# Antibody substitutions at a helical site on tropinone reductase

Target, a tropinone reductase sequence from flowering plants: MDGFSKDKRWNLQGMTALVTGGTKGIGYAIVEELAGLGARVHTCSRTITELNDCLLEWKAKGFRVTGSVCDVSNQAQREKLLNAVSSEFNGKLNVLIFQS

Starting antibody Fv, heavy and light variable domains: VH: DVQLQESGPSLVKPSQTLSLTCSVTGDSISGGGWSWIRKFPGNRLEYMGYVFNEEYAYYNPSLKSRISITRDTSKNQYYLDLNSVTTEDTATYYCANGSGQYWGQGTLVTVSA VL: DIVLTQSPATLSVTPGNSVSLSCRASQSSDGEVHWYQQKSHESPRLLIKFDNQLMSGIPSRFSGSGSGTDFTLSINSVETEDFGMYFCQQDTVDSVTFGGGTKLEIK

Modelled complex:
């Protein structure tokens, strides 16, 4: 992928991240890199089918990824997303990446 | 191998609550979304909703005042509650995973006096 | 809400011939269309997801196409095991709906 070392010195165990738009393109690559380095990642997609497909794939790779169906341009849905993230991470979020 | 199985009453009286359970084996329900779908007489399908976790569920707007979908990860089950049923709620009820790849066999629920 | 209108309601075909099933959305959306088959006394079976992605184990005579509001499921050289109901489904952030279905039956 990019230039990340697989040396155990360079891992994200114990870190939590929210990556919006993580089921396609660049967002997908970001989720895989963070989760592959040991982070817990929450992501979102606009559709349940696409989200569940990705979650199944990531689970098969041993990644810790959760998700919400969310249109991040909508304020009420952003609030729902943040509540889900707070609940999932027990109020602790280390990394936030906005990807559309 | 992932398997889903519906259970619950086959007969419910009008105005009561229809309560169904989906039991999932072969995978944990805590990692994804889980759906309820029903098929009416005449072969029309209706997507009822899904649940991801205790904080997040989606409900079909036509059902929003009557439906609740919940889960119990310790039992690896999720549930449908449909309040105030009428004869028009007579259908075969299916549980399925959120991407539609795995389905239960379906359970016929009849609503009649 | 997005309404999916499937046509025709019933399609009669002689095995070996090819058919196309139509699904029209009431409005364009960011979501895509998925196709299900349901035979008598069976649960729905996902054939195609995201307009044109054939599920593993589904025969290559099935294909999907379309975009925007007009979507098509094509079956090249219909086999006897293909008869049954076909449903399109769409999902968006605020809407998950099925079409009314097309019954594929022997002519």
């Amino acid at each position: 992928m990019d230039g990340f070392s697989k040396d155990k010195r360079w891992n994200l165990q114990g870190m939590t991240a929210l990556v919006t738009g993580g089921t396609k393109g660049i967002g997908y690559a970001i989720v895989e890199e963070l989760a592959g380095l040991g982070a817990r990642v929450h992501t979102c997609s606009r559709t349940i089918t696409e989200l569940n497909d990705c979650l199944l794939e990531w689970k098969a790779k041993g990644f810790r990824v959760t998700g919400s169906v969310c249109d991040v341009s909508n304020q009420a849905q952003r609030e729902k997303l943040l509540n889900a993230v707070s609940s999932e991470f027990n109020g602790k979020l280390n990394v936030l990446i906005f990807q559309s | 191998d992932v398997q889903l199985q519906e259970s619950g009453p086959s007969l419910v009286k009008p105005s009561q609550t229809l309560s169904l359970t989906c039991s999932v084996t072969g995978d944990s329900i805590s990692g994804g979304g889980w759906s309820w779908i029903r098929k009416f007489p005449g072969n029309r399908l209706e997507y009822m909703g899904y649940v991801f976790n205790e904080e997040y569920a989606y409900y079909n707007p036509s059902l929003k005042s009557r439906i609740s979908i919940t889960r119990d990860t310790s039992k690896n089950q999720y549930y449908l509650d449909l309040n105030s049923v009428t004869t028009e709620d007579t259908a075969t009820y299916y549980c399925a995973n959120g991407s539609g790849q795995y389905w239960g066999q379906g359970t016929l629920v009849t609503v009649s006096a | 809400d997005i309404v999916l209108t499937q046509s025709p309601a019933t399609l009669s075909v002689t095995p070996g011939n090819s058919v196309s099933l139509s699904c029209r959305a009431s409005q364009s959306s960011d979501g895509e269309v998925h196709w299900y088959q349901q035979k008598s006394h069976e649960s729905p079976r996902l054939l195609i997801k995201f307009d044109n992605q054939l599920m593993s184990g589904i025969p290559s005579r099935f294909s999907g196409s379309g975009s925007g509001t007009d979507f098509t499921l094509s079956i090249n050289s219909v086999e006897t095991e293909d008869f049954g109901m076909y449903f399109c489904q769409q999902d968006t952030v605020d809407s998950v709906t099925f079409g009314g279905g097309t019954k594929l039956e022997i002519k």

The site centred on the target's helical stretch from I48 to K59, flanked by loop residues R46 and T47 and a strand and loop from G67 to D71. Numbering is sequential along each chain. Antibody residues are marked heavy or light, and unmarked residues belong to the target.

All structures here were computed, so every effect on binding is a prediction rather than a measurement. Each mutant was compared with its parent, the best design up to that point.

## Heavy CDRs and light CDR3 around the helix

Heavy G32L replaced a CDR1 glycine that only grazed N52 and L55. By the model, this mutant was more likely to bind, and it became the parent. The leucine packed against L55 and L56, probably covering a hydrophobic patch that glycine, with no side chain, had left open.

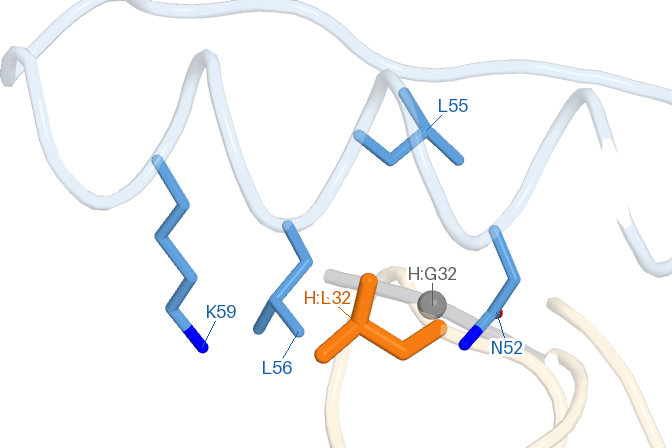
Heavy G32L beside N52, L55, L56 and K59, with the old side chain in gray, the new one in orange and target residues in blue. In every panel, a dashed line is a polar contact in that particular model; only those that persist from model to model count as bonds in the text.

The next mutant combined heavy S30E, heavy F52L and light D91E. Heavy S30 had brushed K59, heavy F52 had rested on I48, L51 and L55, and light D91 had packed on T47 and hydrogen-bonded to T49. The predicted chance of binding rose, and all three were kept. Heavy E30 made a backbone hydrogen bond to K59, while heavy L52 lay against S68. Light E91 retained the T49 bonds, added packing there and bonded to the I48 backbone. Its longer reach may have suited the start of the helix, but no substitution was tested alone.

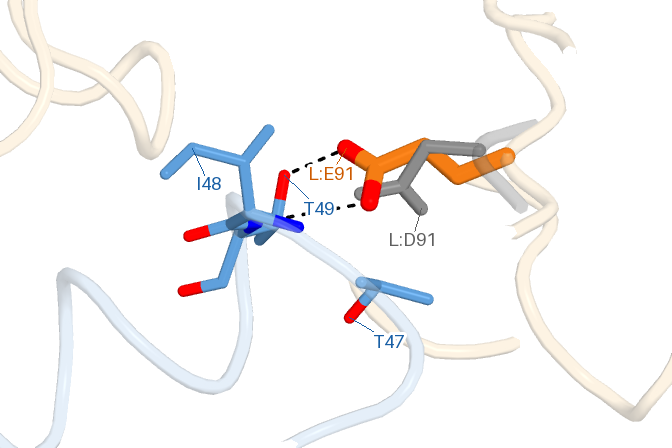
Light D91E with T47, I48 and T49.

Heavy L52K put lysine in place of the leucine touching S68. The model judged binding far less likely, and the substitution was dropped. The complex had no reliable pose, so new contacts could not be read. Both phenylalanine and leucine had been accommodated here, suggesting that a charge was costly so near the nonpolar I48, L51 and L55.

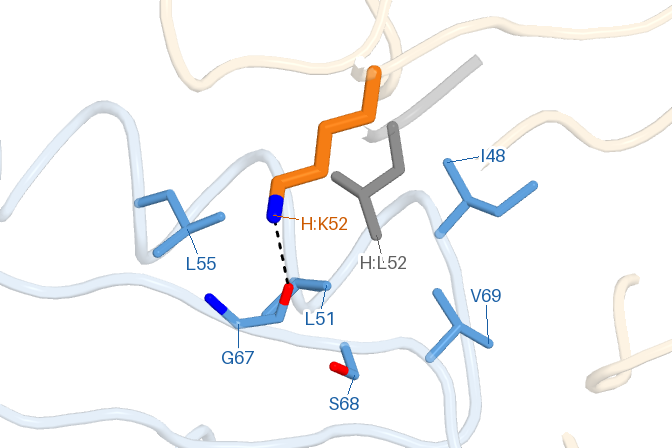
Heavy L52K with I48, L51, L55 and G67 to V69.

Heavy G31K and heavy S99D were tried together. The glycine had scarcely met L55, whereas the serine had packed on T49 and hydrogen-bonded to D53. This pair was predicted to be less likely to bind, and the parent stayed. Heavy K31 lay against T66, and heavy D99 packed on T49 and N52 but brought its negative charge close to D53. Backbone bonds from heavy E30 to K59 and light E91 to T49 disappeared, despite new packing on V69 and Q77. Repulsion from D53 was a plausible cause, although the lysine may have contributed.

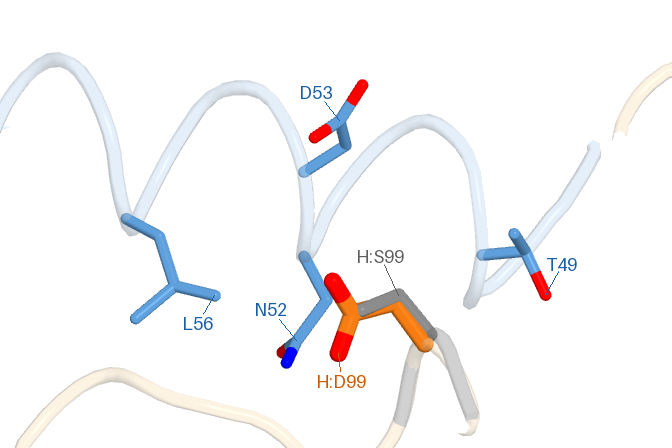
Heavy S99D with T49, N52, D53 and L56.

Heavy L32I exchanged the leucine on L55 and L56 for its isomer. The modelled likelihood of binding hardly moved, so leucine remained. Isoleucine covered the same pair, though light E91 lost its packing on T49. The patch apparently accepted either branched hydrophobic shape.

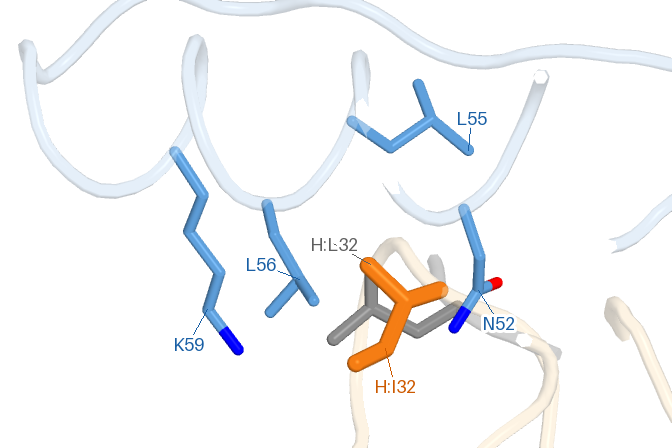
Heavy L32I with N52, L55, L56 and K59.

Heavy Y56S removed a tyrosine that lay on K80, and heavy G98A changed a glycine in faint contact with I48, T49 and N52. Binding became more likely in the model, and this mutant took over as parent. Heavy S56 made no lasting contact, but heavy A98 packed on I48 and N52, and neighbouring heavy S99 gained a hydrogen bond to N52. The added methyl may have filled a small gap and steadied CDR3, though its effect was not separated from removal of the tyrosine.

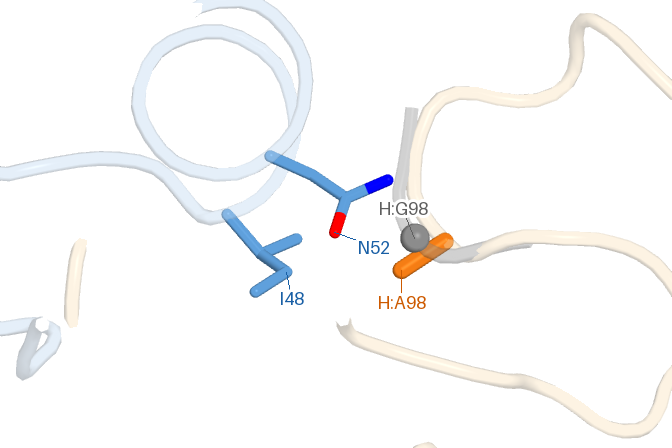
Heavy G98A with I48 and N52.

## The light-chain rim and the heavy-chain centre

Light N52S altered a CDR2 residue with no stable target contact. The mutant was about as likely to bind as the parent, by the model, and was set aside. Serine also stayed clear of the target, which probably explained the indifference.

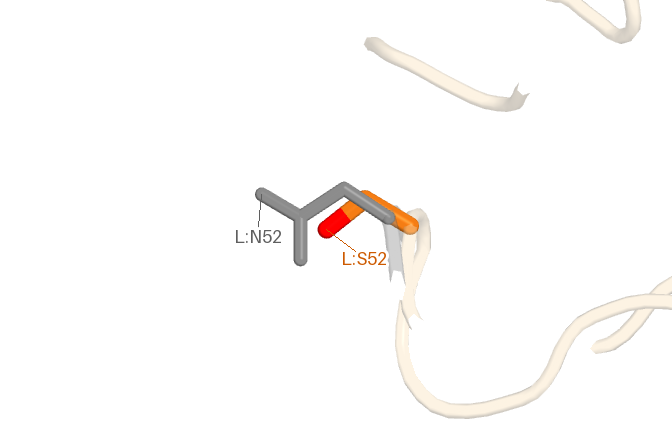
Light N52S, with no target residue near enough to draw.

Heavy L32S, G33W and S99P came as one mutant. In the parent, heavy L32 packed on L55, L56 and K59, heavy G33 made a backbone bond to N52, and heavy S99 touched T49 and bonded to N52 and D53. Predicted binding was far less likely, and none of the three was retained. The tryptophan kept the backbone bond and packed on I48, L51, N52 and G67, but the new serine and proline barely reached the helix. Losing the hydrophobic cover and the hydroxyl's bonds probably outweighed any added packing, though the bulky tryptophan could itself have been unfavourable.

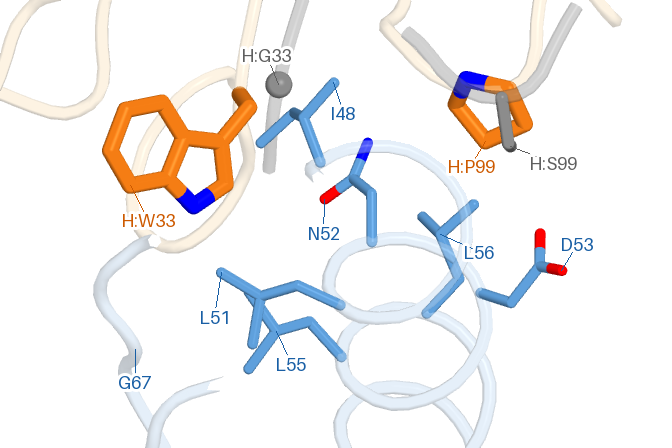
Heavy G33W and S99P with I48, L51, N52, D53, L55, L56 and G67.

Light V33L enlarged a CDR1 residue that did not engage the target. The model found binding neither more nor less likely, and valine stayed. Leucine made no steady contact either, so the extra carbon presumably offered the interface nothing.

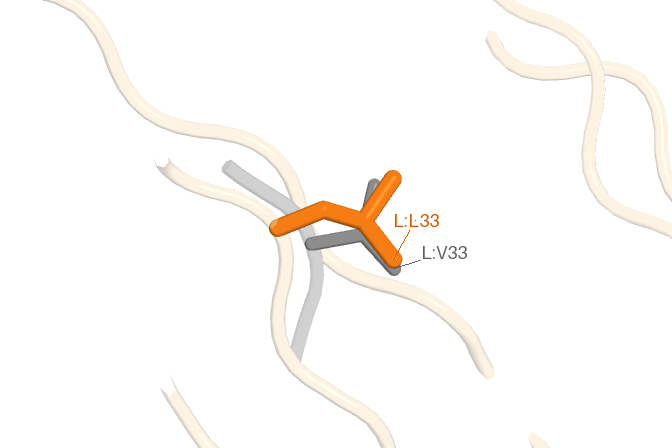
Light V33L, with no target residue within drawing range.

## Light CDR1 and its neighbours near R46

Light S29V and light E32D changed two residues without persistent target contacts. The computed prospect of binding was much the same, leaving the parent in place. Light V29 remained out of contact, and light D32 formed a salt bridge with R46. However, light D30 lost its own bridge to R46 and light V93 its backbone bond, so the arginine seemed merely to have changed partners.

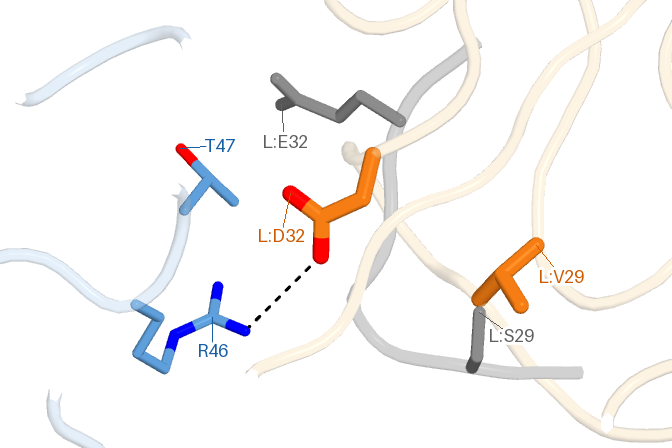
Light E32D and S29V with R46 and T47.

Light G31K replaced a glycine that had no regular contact, alongside light T92S at a threonine skimming R46. Neither was adopted, as the modelled odds of binding were essentially unchanged. The lysine found no partner and the serine still only skimmed R46. Light V93 again lost its backbone bond to R46, suggesting that this bond alone was dispensable.

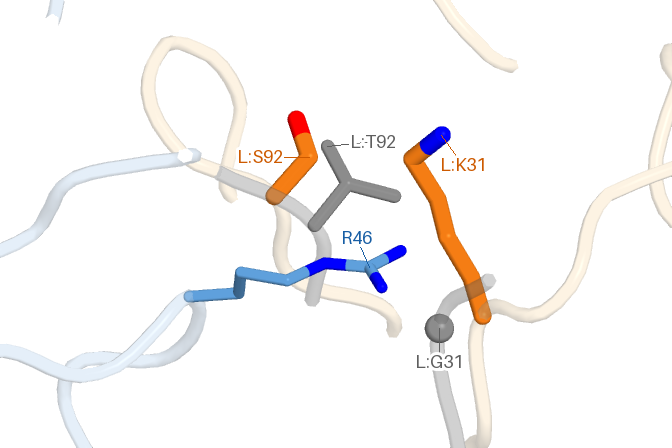
Light T92S and G31K with R46.

Light E32D was next paired with light D51E, both at positions lacking a firm hold on the target. By the model, binding was about equally likely, and the parent was retained. Light E51 stayed out of contact, while light D32 hydrogen-bonded to T47 but approached the like-charged E50. The bond and the repulsion may have cancelled.

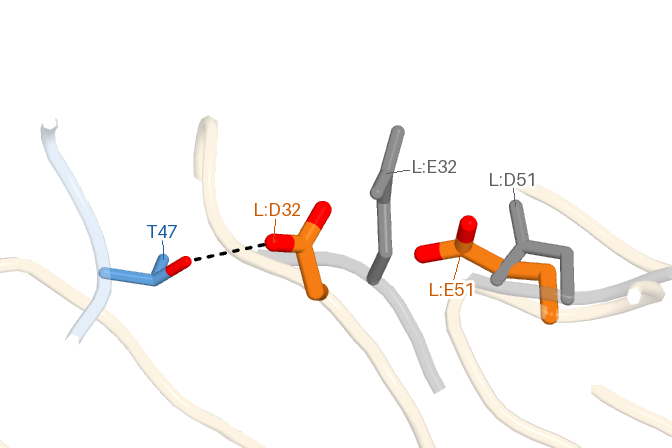
Light E32D and D51E with T47.

Light E32D alone shortened the same unengaged glutamate. It too left the predicted likelihood of binding level and was not kept. This time the aspartate packed on T47. Its differing contacts across these mutants suggested that it had no strongly preferred interaction.

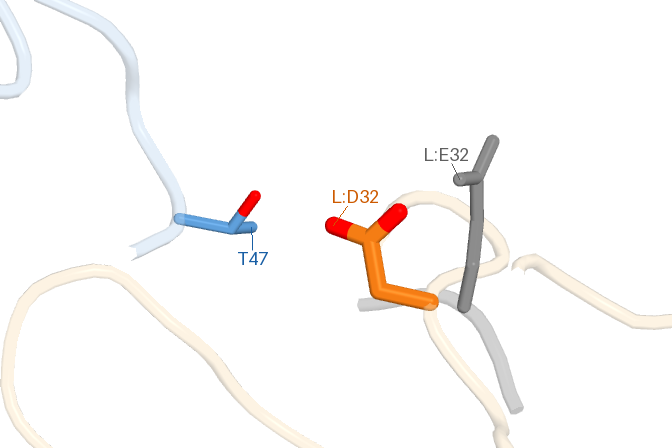
Light E32D with T47.

## Around D53 and the strand leading to D71

Light K49Y changed a framework lysine salt-bridged to D53. With it came light V93H, at a valine that packed on V69, C70 and D71 and made a backbone bond to R46. The model rated the mutant less likely to bind, and the parent stood. The tyrosine hardly touched D53, and heavy S99 also lost its bond to that aspartate. The histidine packed on R46 and D71 and bonded to Q77, but gave up V69, C70 and the backbone bond. Leaving D53 without either partner was a likely cost, though the two substitutions could not be disentangled.

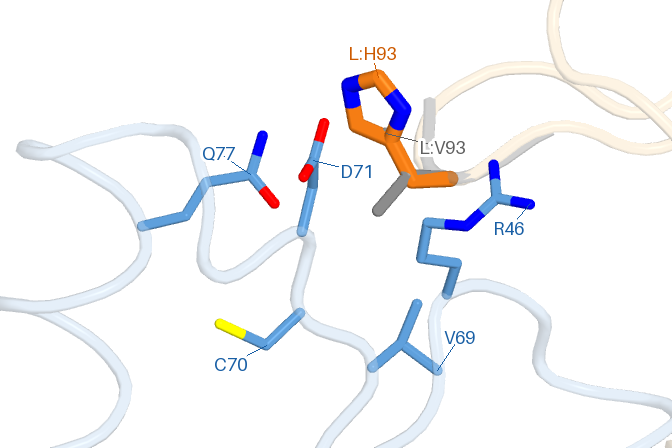
Light V93H with R46, V69, C70, D71 and Q77.

Heavy L32I returned with heavy E55H. The leucine had covered L55, L56 and K59, and the glutamate had just reached S87. No clear shift in the chance of binding was predicted, so neither was carried forward. Isoleucine held L55 and L56 but not K59, while histidine packed on A84 and S87 and hydrogen-bonded to S87. These peripheral contacts apparently added little.

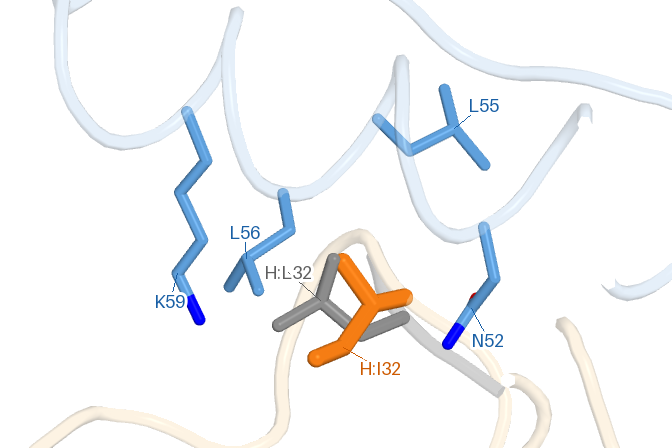
Heavy L32I with N52, L55, L56 and K59.

Heavy S99T was combined with light T92S and V93R. Heavy S99 had contacted T49, N52 and D53, light T92 had grazed R46, and light V93 had packed along V69 to D71 and bonded to the R46 backbone. Binding was less likely according to the model, and the set was discarded. Heavy T99 kept only the N52 bond, light S92 lost contact, and light R93 traded the valine's interactions for a salt bridge with D71. The bridge probably failed to repay the lost D53 bond and nonpolar packing, though no single cause was isolated.

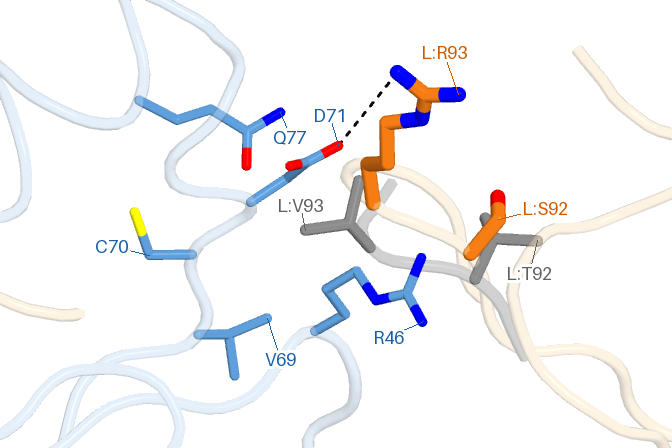
Light V93R and T92S with R46, V69, C70, D71 and Q77.

## The resulting interface

The best design carried heavy S30E, G32L, F52L, Y56S and G98A, plus light D91E. By the model, it was far more likely to bind than the starting antibody, and its interface was confidently predicted.

Its sequence: VH: DVQLQESGPSLVKPSQTLSLTCSVTGDSIEGLGWSWIRKFPGNRLEYMGYVLNEESAYYNPSLKSRISITRDTSKNQYYLDLNSVTTEDTATYYCANASGQYWGQGTLVTVSA VL: DIVLTQSPATLSVTPGNSVSLSCRASQSSDGEVHWYQQKSHESPRLLIKFDNQLMSGIPSRFSGSGSGTDFTLSINSVETEDFGMYFCQQETVDSVTFGGGTKLEIK

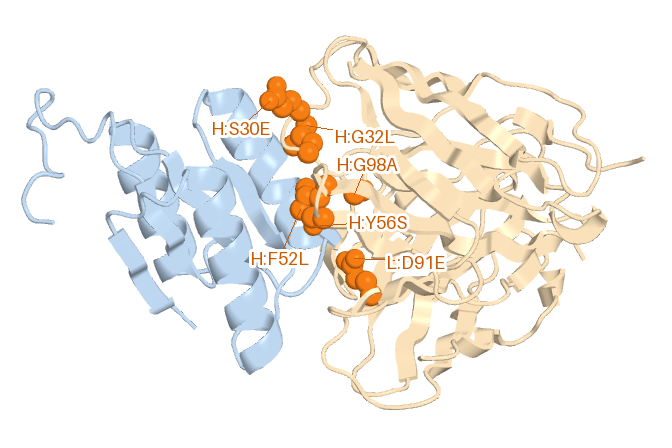
The whole final complex, with the target in pale blue, the antibody in pale orange and side chains differing from the start as orange spheres.

The predictions favoured a binder that covered the helix's nonpolar surface and satisfied its polar groups. The clearest single gain was a hydrophobic side chain at heavy 32, with leucine or isoleucine on L55 and L56. Heavy Y50 and the small heavy A98 covered I48, and heavy G33 and S99 bonded to N52. D53 was held by the hydroxyl of heavy S99 and the positive charge of light K49, and every mutant seen to lose the serine's bond to it was predicted to fare worse, always with other substitutions present.

Around that core, light E91 hydrogen-bonded to T49, light H34 and F50 packed on it, and the compact, nonpolar light V93 lay along V69 to D71. Acidic heavy D27 and light D30 paired with K59 and R46. The predictions argued against lysine at heavy 52 and, less directly, against an acid facing D53, a small polar residue at heavy 32 or large polar residues at light 93. Substitutions at the light-chain rim and added contacts near S87 brought no predicted benefit.